# Fitting an antibody Fv to a DUF5611 domain

How does an antibody grip a surface where lysines and arginines lie among acidic and hydrophobic side chains? Covering a charge costs it water, while leaving a hydrophobic patch exposed wastes a possible contact. This site on a DUF5611 domain-containing protein from Euryarchaeota poses both problems across its helices and loops.

Target: MKVSKAFYPTSCKHILGDSISEYKFKRGFKPETERIKNVLEEVFQVEPQNDGDKLVIQYGAIKELKAWVENKKLFVETRSDLSVKDQDVILDTNKKFRDFLEEATGYTAKERLKMAKKEVSGEEK

Starting Fv: VH: EVQLVQSGAEVKKPGASVKVSCKASGYTFTEFMIHWVRQAPGQGLEWIGGIIPVNGVPFYRRKFQGRVTMTADTSTSTVYMELSSLRSEDTAVYYCARGSSEKSGLLYWGQGTLVTVSS VL: DVQVTQSPSSLSASVGDRVTITCRSSESEYDSNDDSYLSWYLHKPGKAPQLLIYEDDTRASGVPDRFSGSGSGTDFTLTISSLQPEDFATYYCQQYIVVPGTFGQGTKVEIK

A model of the two together, with the target as the first chain:
């Protein structure tokens, strides 16, 4: 059985261009849209809009963040606002994006990195 | 493959400015940050700042804000670091290095540029 | 600013010795060790620094197997299993989050 790949943590990737990523949920973190909506509200302090089954926000250097749950995974699609030039806004945006992923999935960026390293090395077999 | 080639050594007087160039080759210039790190005689490595070439946004260590300007020229794949109001303690070897949000380390380095500030 | 402290600041060793250098990262209210990665560099006078280890424990391409990184949380170790003549240098750790962070103050490895 193939182990799902954890996406390598993006620190500046959404600032350099558009991306889409999938994330596993840690045991005890339910893959439910309403829970993800509450996490977006708590972390970003904005009310998400709906686009069908996807949650949509704008924040800081992110022109658009879409989040949805599919196949018991969190999907996140981002588009960067390259017109943002203030380094403090960009660093804050990156910090909040990392906080959102941690609160939504239950995994830290380091934990996701370790899972990705194990998949590449084959040690999980 | 990936190369970062810097401009030559500079000798400056206190109060002057210096502008060091770093020409990149062997990769897509706009996809990676370029950083600047210096080492003064007898001191450790010190990160100065970096720049995102695609939109020209710099990140400066607070210590250098107000004295440093970083720019990128995508047409020549070259970044520049300008340090103003030079002091004797700014005497150092200045390096450019390529970083990436996908890799947590400065893997490729320029050859270094000695800047000497003498009174 | 996050502080990164190295120990020892210098050491003397012979060819063939096992060398261990430690690095301790600190946290601030806005920077968490769970969000950061540690890198190790080798630096010789007159040459550019060389990346040895990144992402805490991953060896950079072309770096000999005698170099290894380990650690978790706030405490990290660079180990050289059998010191070679070309390994006499100053070693730096660096914390990395979004952009490169603070370097450790360095550890000079000298020939005994």
């Amino acid at each position: 059985m193939k182990v799902s790949k954890a996406f390598y943590p993006t620190s500046c990737k959404h600032i350099l261009g558009d991306s889409i990523s999938e994330y596993k949920f840690k045991r005890g973190f339910k893959p439910e849209t309403e829970r993800i909506k509450n996490v977006l509200e708590e972390v970003f302090q904005v009310e998400p809009q709906n686009d069908g089954d996807k949650l949509v926000i704008q924040y800081g250097a992110i022109k658009e963040l879409k989040a949805w749950v599919e196949n018991k995974k969190l999907f996140v699609e981002t588009r960067s606002d390259l017109s943002v030039k203030d380094q403090d806004v960009i660093l804050d945006t990156n910090k909040k994006f990392r906080d959102f992923l941690e609160e939504a999935t239950g995994y830290t960026a380091k934990e996701r990195l370790k899972m990705a390293k194990k998949e590449v090395s084959g040690e999980e077999k | 493959e990936v190369q970062l080639v810097q401009s030559g050594a500079e000798v400056k007087k206190p109060g002057a400015s210096v502008k060091v160039s770093c020409k990149a080759s062997g990769y897509t210039f706009t996809e990676f940050m370029i950083h600047w790190v210096r080492q003064a005689p007898g001191q450790g490595l010190e990160w100065i700042g970096g720049i995102i070439p695609v939109n020209g946004v710099p990140f400066y260590r607070r210590k250098f804000q107000g004295r440093v300007t970083m720019t990128a020229d995508t047409s020549t794949s070259t970044v520049y670091m300008e340090l103003s109001s030079l002091r004797s303690e700014d005497t150092a070897v200045y390096y450019c290095a390529r970083g990436s949000s996908e890799k947590s380390g400065l893997l490729y380095w320029g050859q270094g540029t000695l800047v000497t500030v003498s009174s | 600013d996050v502080q990164v402290t190295q120990s020892p600041s210098s050491l003397s060793a012979s060819v063939g010795d096992r060398v261990t250098i430690t690095c301790r990262s600190s946290e601030s209210e806005y920077d968490s060790n769970d969000d950061s990665y540690l890198s190790w560099y080798l630096h010789k006078p007159g040459k550019a620094p060389q990346l040895l280890i990144y992402e805490d424990d991953t060896r950079a391409s072309g770096v000999p197997d005698r170099f290894s990184g380990s650690g978790s949380g706030t405490d990290f170790t660079l180990t050289i299993s059998s010191l070679q003549p070309e390994d006499f240098a100053t070693y730096y750790c660096q914390q990395y989050i979004v952009v490169p962070g603070t370097f450790g103050q360095g550890t000079k490895v000298e020939i005994k």

All structures and outcomes here are computed predictions, and none comes from an experiment. Binder residues carry H: for the heavy chain or L: for the light chain, and target residues have no prefix. Numbering is sequential along each chain. Each trial modifies the template, the best design so far.

## L:p.Glu55Asp/L:p.Thr58Ala/L:p.Val98Met

L:Glu55 touches Leu113 and, like L:Thr58, hydrogen-bonds to Lys117, while L:Val98 rests on Leu91 and Asn94. With these mutations, is binding predicted to drop?

No, it is predicted to stay level, and the template stands. L:Met98 adds contacts with Pro9 and Ile90, and L:Asp55 takes over the Lys117 salt bridge from L:Asp57, but L:Ala58 loses its hydrogen bond. Gains and losses may cancel.

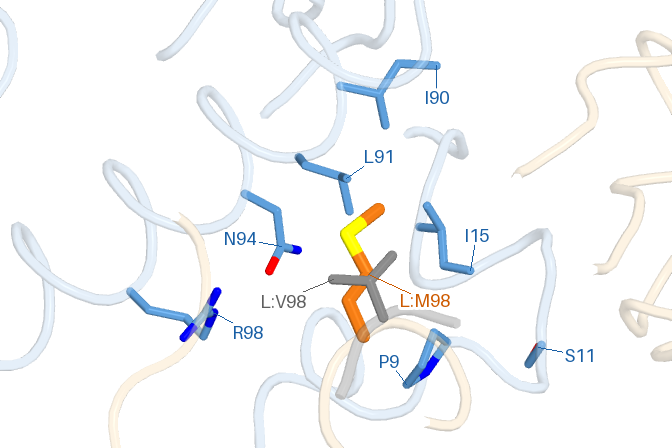
L:p.Val98Met beside Pro9, Ile90, Leu91 and Asn94, with the old side chain gray, the new one orange and target residues blue. Here and below, any dashes link polar atoms that lie close in one sampled model; the text goes by what most predictions agree on, which may be fewer bonds.

## H:p.Val54Trp/L:p.Asp56Trp/L:p.Asp57Glu

H:Val54 touches Leu16, while L:Asp56 and L:Asp57 pair with Lys110 and Lys117. In what direction, if any, do these mutations move binding?

Downward, by prediction. H:Trp54 spreads over Tyr8, Leu16 and Leu82, and L:Trp56 lies against Lys110 and Lys114, but both salt bridges disappear. Added bulk seems a poor substitute for charge pairing.

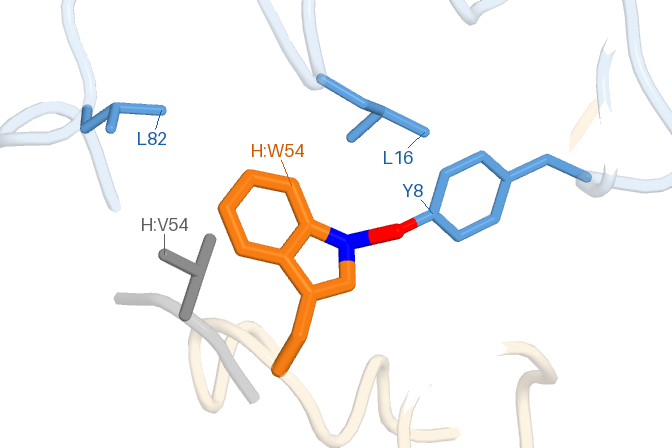
H:p.Val54Trp with Tyr8, Leu16 and Leu82.

## H:p.Ser101Gly/H:p.Glu102Tyr/L:p.Ile97Val

The H:Ser101 backbone bonds to Ser11, H:Glu102 has no steady partner, and L:Ile97 grazes Arg98. Does replacing them tend to improve or spoil binding?

It tends to spoil predicted binding. The pose shifts, the Ser11 bond goes, and no new residue makes a firm contact. Glycine may loosen CDR-H3, though its effect is not isolated.

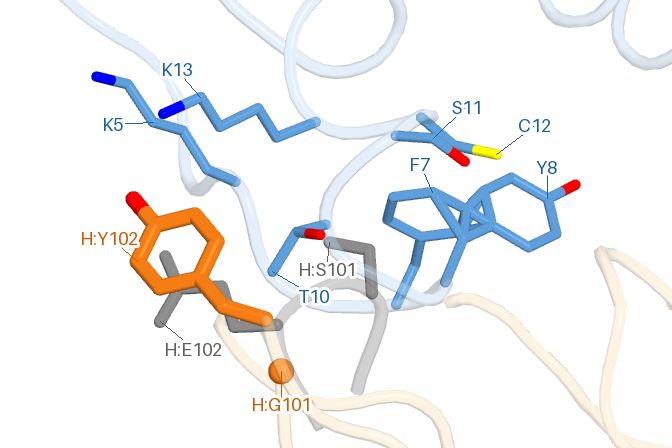
H:p.Ser101Gly/H:p.Glu102Tyr near Thr10, Ser11 and Lys13.

## H:p.Phe59Tyr/H:p.Lys103Pro/L:p.Asp35Val

H:Phe59 covers Gln87, Ile90 and Leu91, L:Asp35 pairs with Lys95 and Arg98, and H:Lys103 has no lasting contact. If all three change, is binding predicted to fall?

Yes, it is predicted to fall sharply. In a shifted pose, H:Tyr59 keeps only Gln87, L:Val35 forms no salt bridges, and H:Pro103 finds no partner. Lost packing, lost charge and a stiffer loop could each contribute.

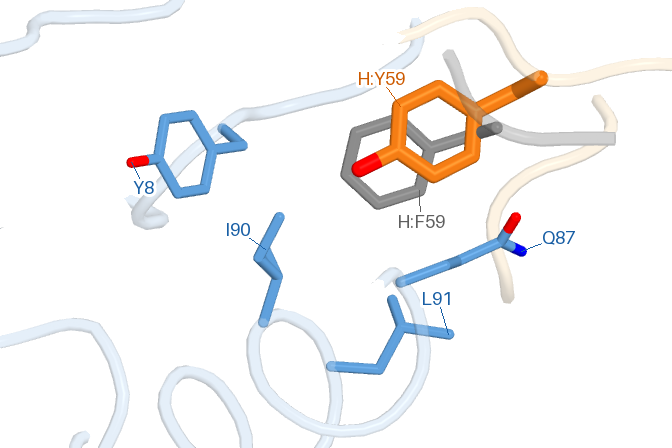
H:p.Phe59Tyr against Gln87, Ile90 and Leu91.

## H:p.Asn55Ile/H:p.Ser101Leu/L:p.Asp34Thr

H:Asn55 hydrogen-bonds to Lys85 and the Leu82 backbone, H:Ser101 bonds to Ser11, and L:Asp34 skims Thr108 through Lys110. Which way, if any, does binding move?

Steeply downward in the prediction. No reliable pose emerges, so contacts cannot explain the loss, although isoleucine lacks the amide that holds Leu82.

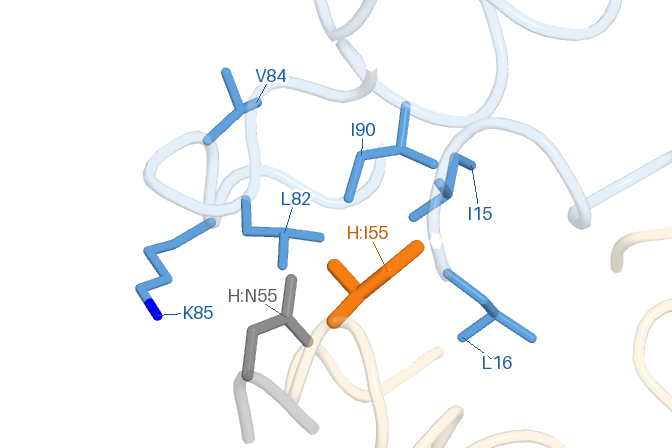
H:p.Asn55Ile laid onto the template's pose, near Leu82 and Lys85.

## H:p.Phe59Leu/H:p.Glu102Leu/L:p.Asp35Glu

H:Phe59 sits on Gln87, Ile90 and Leu91, L:Asp35 bridges Lys95 and Arg98, and H:Glu102 is unengaged. Do these mutations help or harm binding?

They are predicted to harm it. L:Glu35 keeps both salt bridges and H:Leu102 brushes Thr10, but H:Leu59 loses Ile90 and Leu91. Leucine probably cannot span this helical patch as the flat ring does.

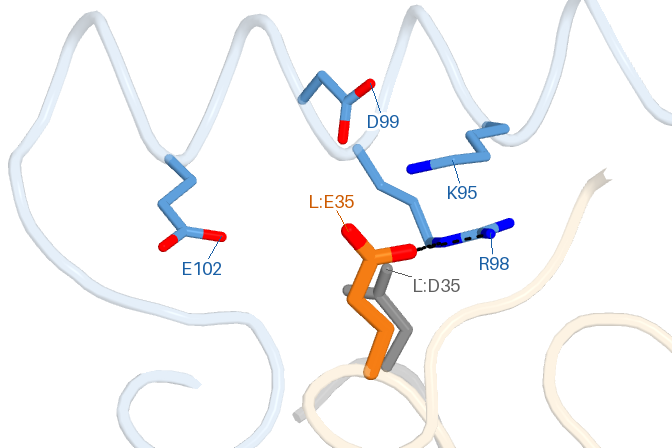
L:p.Asp35Glu among the target's Lys95, Arg98, Asp99 and Glu102.

## H:p.Glu102Asp/L:p.Tyr37Phe

H:Glu102 lacks a stable partner, and L:Tyr37 leans on Leu113. Assuming both are replaced, is binding predicted to weaken?

No, it is predicted to hold steady, and the template stays. H:Asp102 pairs with Lys5 and L:Phe37 touches Lys110 and Leu113, while L:Asp35 loses Lys95. The ring apparently matters more than its hydroxyl.

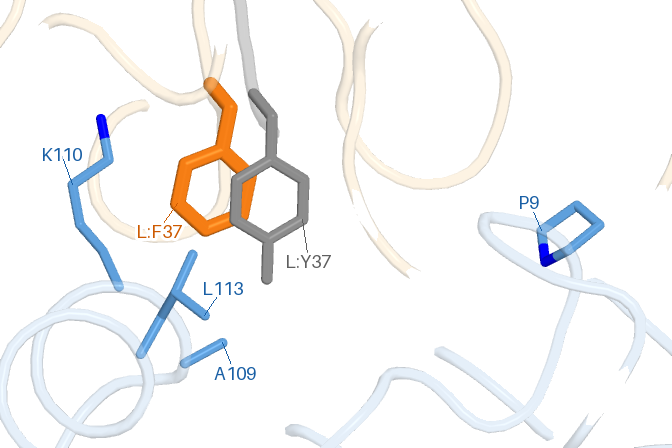
L:p.Tyr37Phe beside Lys110 and Leu113.

## H:p.Val57Ile/H:p.Ser101Thr/L:p.Asp56Arg

H:Val57 rests on Lys85, H:Ser101 bonds to Ser11, and L:Asp56 pairs with Lys110. Where, if anywhere, do these mutations take binding?

Far downward, as modelled, with no dependable pose to inspect. Arginine facing Lys110 would turn attraction into repulsion, a plausible cause that this trial does not isolate.

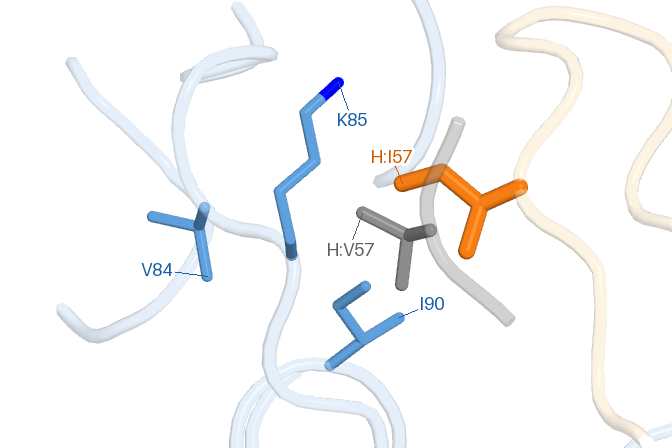
H:p.Val57Ile near Val84, Lys85 and Ile90.

## H:p.Asn55Leu/H:p.Ser101Leu

H:Asn55 bonds to Leu82 and Lys85, and H:Ser101 to Ser11. Do two leucines tend to improve or spoil binding?

They are expected to spoil it. Both keep the bonds made through their own backbones, but H:Leu55 merely touches Leu82, and L:Asp35 loses Lys95. The Leu82 backbone likely prefers a polar partner, which also fits the isoleucine result.

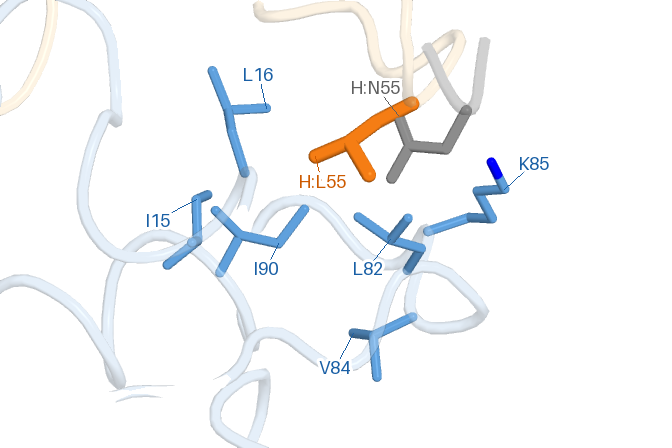
H:p.Asn55Leu beside Leu82 and Lys85.

## H:p.Ser100Ile/L:p.Val98Asp

H:Ser100 makes no steady contact, and L:Val98 lies against Leu91 and Asn94. With both mutated, is binding predicted to drop?

No, it is predicted to rise, and both mutations enter the template. L:Asp98 keeps that packing, reaches Pro9, hydrogen-bonds to Asn94 and pairs with Arg98, whereas H:Ile100 only grazes Thr10. Aspartate seems to suit the polar rim of the Leu91 patch, though the credit cannot be divided.

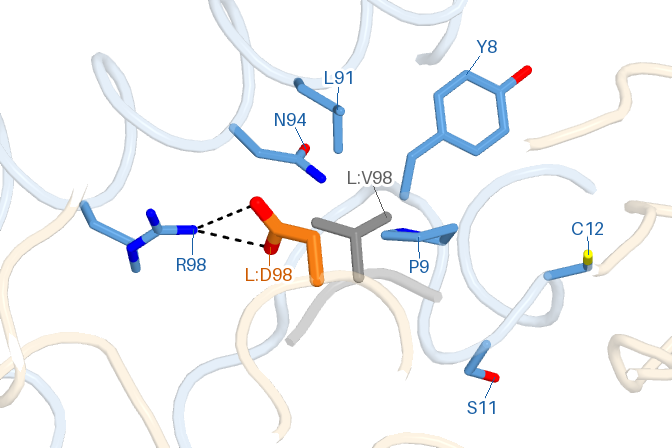
L:p.Val98Asp with Pro9, Leu91, Asn94 and Arg98.

## H:p.Phe59Leu/H:p.Glu102Asp/L:p.Asp98His

H:Phe59 now covers Pro9 as well as its helical patch, H:Glu102 touches Ser11, and L:Asp98 holds Asn94 and Arg98. In what direction, if any, does binding go?

Sharply downward, by prediction. H:Leu59 retains only Gln87, and H:Asp102 makes glancing contacts. L:His98 touches Leu91 and Lys95 and hydrogen-bonds to Arg98, but gives up Asn94 and the salt bridge. Two neighboring anchors probably weaken together.

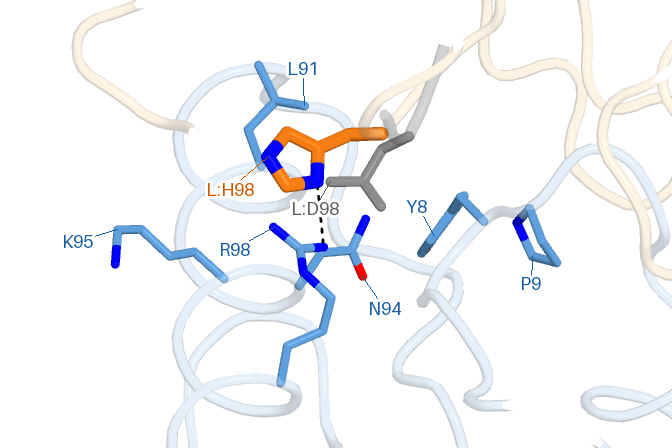
L:p.Asp98His near Leu91, Asn94, Lys95 and Arg98.

## H:p.Val57Tyr/L:p.Tyr30Phe/L:p.Tyr37Asn

H:Val57 meets Lys85, L:Tyr30 skims Lys95, and L:Tyr37 covers Lys110 and Leu113. Do these mutations strengthen or weaken binding?

They weaken predicted binding greatly. H:Tyr57 gains Ile90 and a bond to the Lys85 backbone, but L:Phe30 is unengaged and L:Asn37 scarcely reaches its partners. Removing the ring from the hydrocarbon parts of Lys110 and Leu113 may be the main cost.

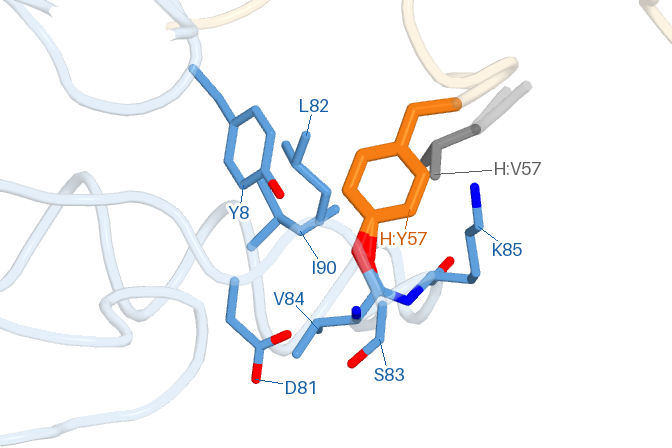
H:p.Val57Tyr beside Lys85 and Ile90.

## H:p.Lys103Arg/L:p.Ser36Tyr

H:Lys103 brushes Val3 and Thr10, and the L:Ser36 backbone bonds to Lys110. If both change, is binding predicted to decline?

No, it is predicted to stay level, leaving the template unchanged. H:Arg103 only skims Thr10 and Leu113. L:Tyr36 keeps the Lys110 bond, presumably because a backbone bond asks little of the side chain.

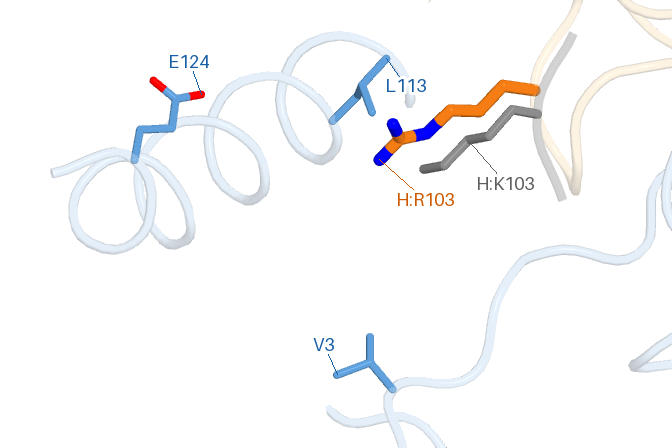
H:p.Lys103Arg near Val3, Leu113 and Glu124.

## H:p.Lys103Arg/H:p.Ser104His/L:p.Ser36Tyr

H:Lys103 grazes Val3 and Thr10, L:Ser36 bonds to Lys110, and H:Ser104 has no steady partner. Which way, if any, does this trio move binding?

Upward in the prediction, and all three join the template. L:Tyr36 keeps its bond, L:Asp34 takes over Arg98, and L:Asp35 moves onto Lys110, although H:Arg103 sits near the like-charged Lys117. Only H:His104 separates this trial from the previous one. It makes no lasting target contact, so it may act indirectly through loop shape.

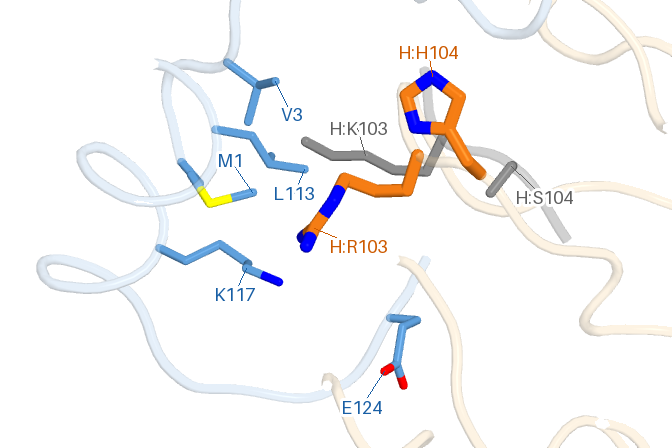
H:p.Lys103Arg/H:p.Ser104His near Val3, Leu113 and Lys117.

## H:p.Glu31Tyr/H:p.Met33Thr/L:p.Glu55Trp

H:Glu31 touches Lys13 and shares a backbone bond with Cys12, H:Met33 shares one with Thr10, and L:Glu55 meets Leu113. Does replacing them improve or spoil binding?

It is predicted to spoil it badly. H:Tyr31 and H:Thr33 still bond to Cys12 and Thr10, and L:Trp55 adds Lys117. Elsewhere, H:Tyr60 loses Gln87 and L:Asp98 loses Asn94, suggesting that the new side chains disturb the wider fit.

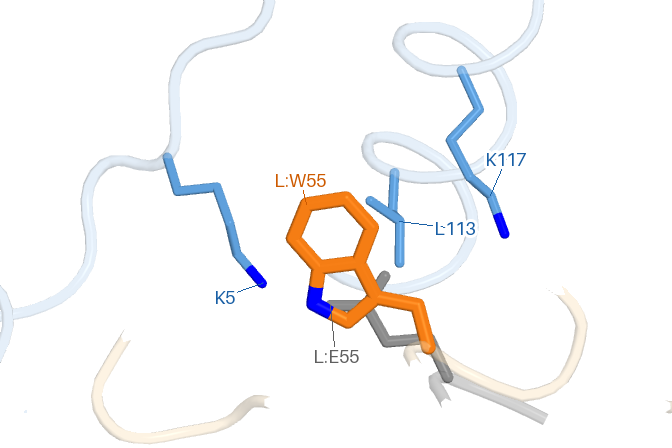
L:p.Glu55Trp with Lys5, Leu113 and Lys117.

## H:p.Pro58His/L:p.Asp98Gln

H:Pro58 grazes Gln87, while L:Asp98 engages Leu91, Asn94 and Arg98. Given these mutations, is binding predicted to drop?

No, it is predicted to stay about the same, and neither is kept. H:His58 remains marginal. L:Gln98 loses the salt bridge but touches Tyr8 and bonds to Asn94 and the Leu91 backbone, so hydrogen bonding can apparently stand in for charge here.

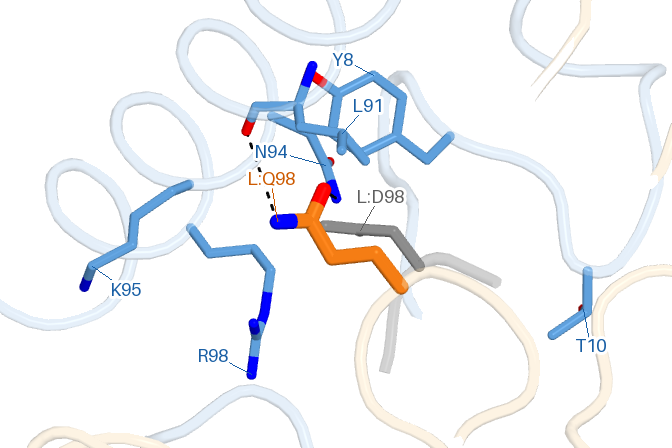
L:p.Asp98Gln among Tyr8, Leu91, Asn94 and Arg98.

## H:p.Ser101Leu/H:p.Glu102Asn

In this template H:Ser101 has no stable contact, and H:Glu102 rests on Lys5. In what direction, if any, do these mutations move binding?

In neither, as predicted binding stays put, and so does the template. H:Leu101 touches Lys125 and shares a backbone bond with it, while H:Asn102 trades Lys5 for a bond to Ser11. The contacts do not explain why these additions bring no gain.

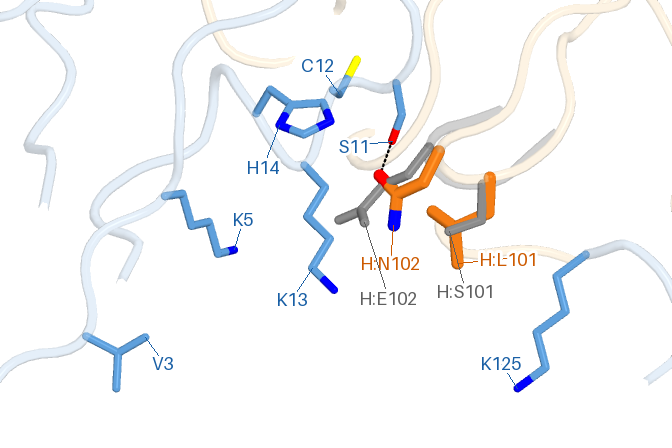
H:p.Ser101Leu/H:p.Glu102Asn near Lys5, Ser11 and Lys125.

## H:p.Ser100Ile/H:p.Lys103Arg/H:p.Ser104His/L:p.Ser36Tyr/L:p.Val98Asp

Which design comes out best? The one carrying these five mutations is predicted to bind better than the start, with moderate confidence in its modelled interface.

Final Fv: VH: EVQLVQSGAEVKKPGASVKVSCKASGYTFTEFMIHWVRQAPGQGLEWIGGIIPVNGVPFYRRKFQGRVTMTADTSTSTVYMELSSLRSEDTAVYYCARGISERHGLLYWGQGTLVTVSS VL: DVQVTQSPSSLSASVGDRVTITCRSSESEYDSNDDYYLSWYLHKPGKAPQLLIYEDDTRASGVPDRFSGSGSGTDFTLTISSLQPEDFATYYCQQYIDVPGTFGQGTKVEIK

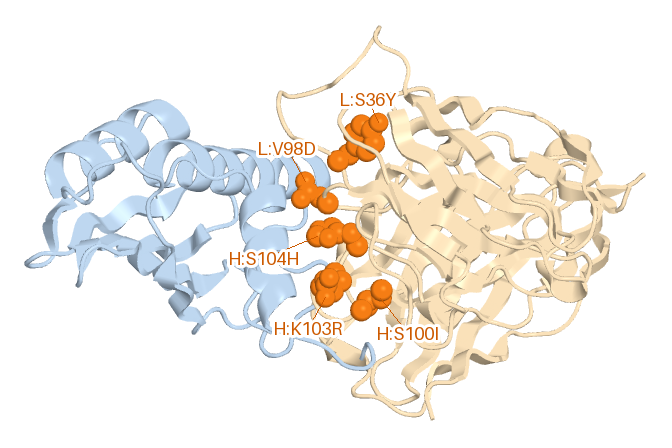
The whole final complex, with the target pale blue, the binder pale orange and side chains that differ from the start as orange spheres.

What does this target want from a binder? The predictions favor acids facing its basic helices: L:Asp56 at Lys110, L:Asp57 at Lys117, and L:Asp34 or L:Asp35 at Arg98. They also favor a polar side chain that bonds to Asn94, whether L:Asp98 or L:Gln98.

Aromatic rings suit the hydrophobic patches, with H:Phe59 on Ile90 and Leu91, and L:Tyr37 or L:Phe37 on Leu113. Along the target's loops, the favored design hydrogen-bonds to exposed backbone through the H:Asn55 amide and the main chain of H:Glu31 and H:Met33. H:His104 appears to help indirectly, at least alongside H:Arg103 and L:Tyr36.

Because the mutations come in groups, most single-residue lessons are inferences. Still, the predictions argue against removing or reversing the charge facing Lys110, shrinking either ring, making H:Asn55 hydrophobic, or adding bulk at the expense of existing polar bonds.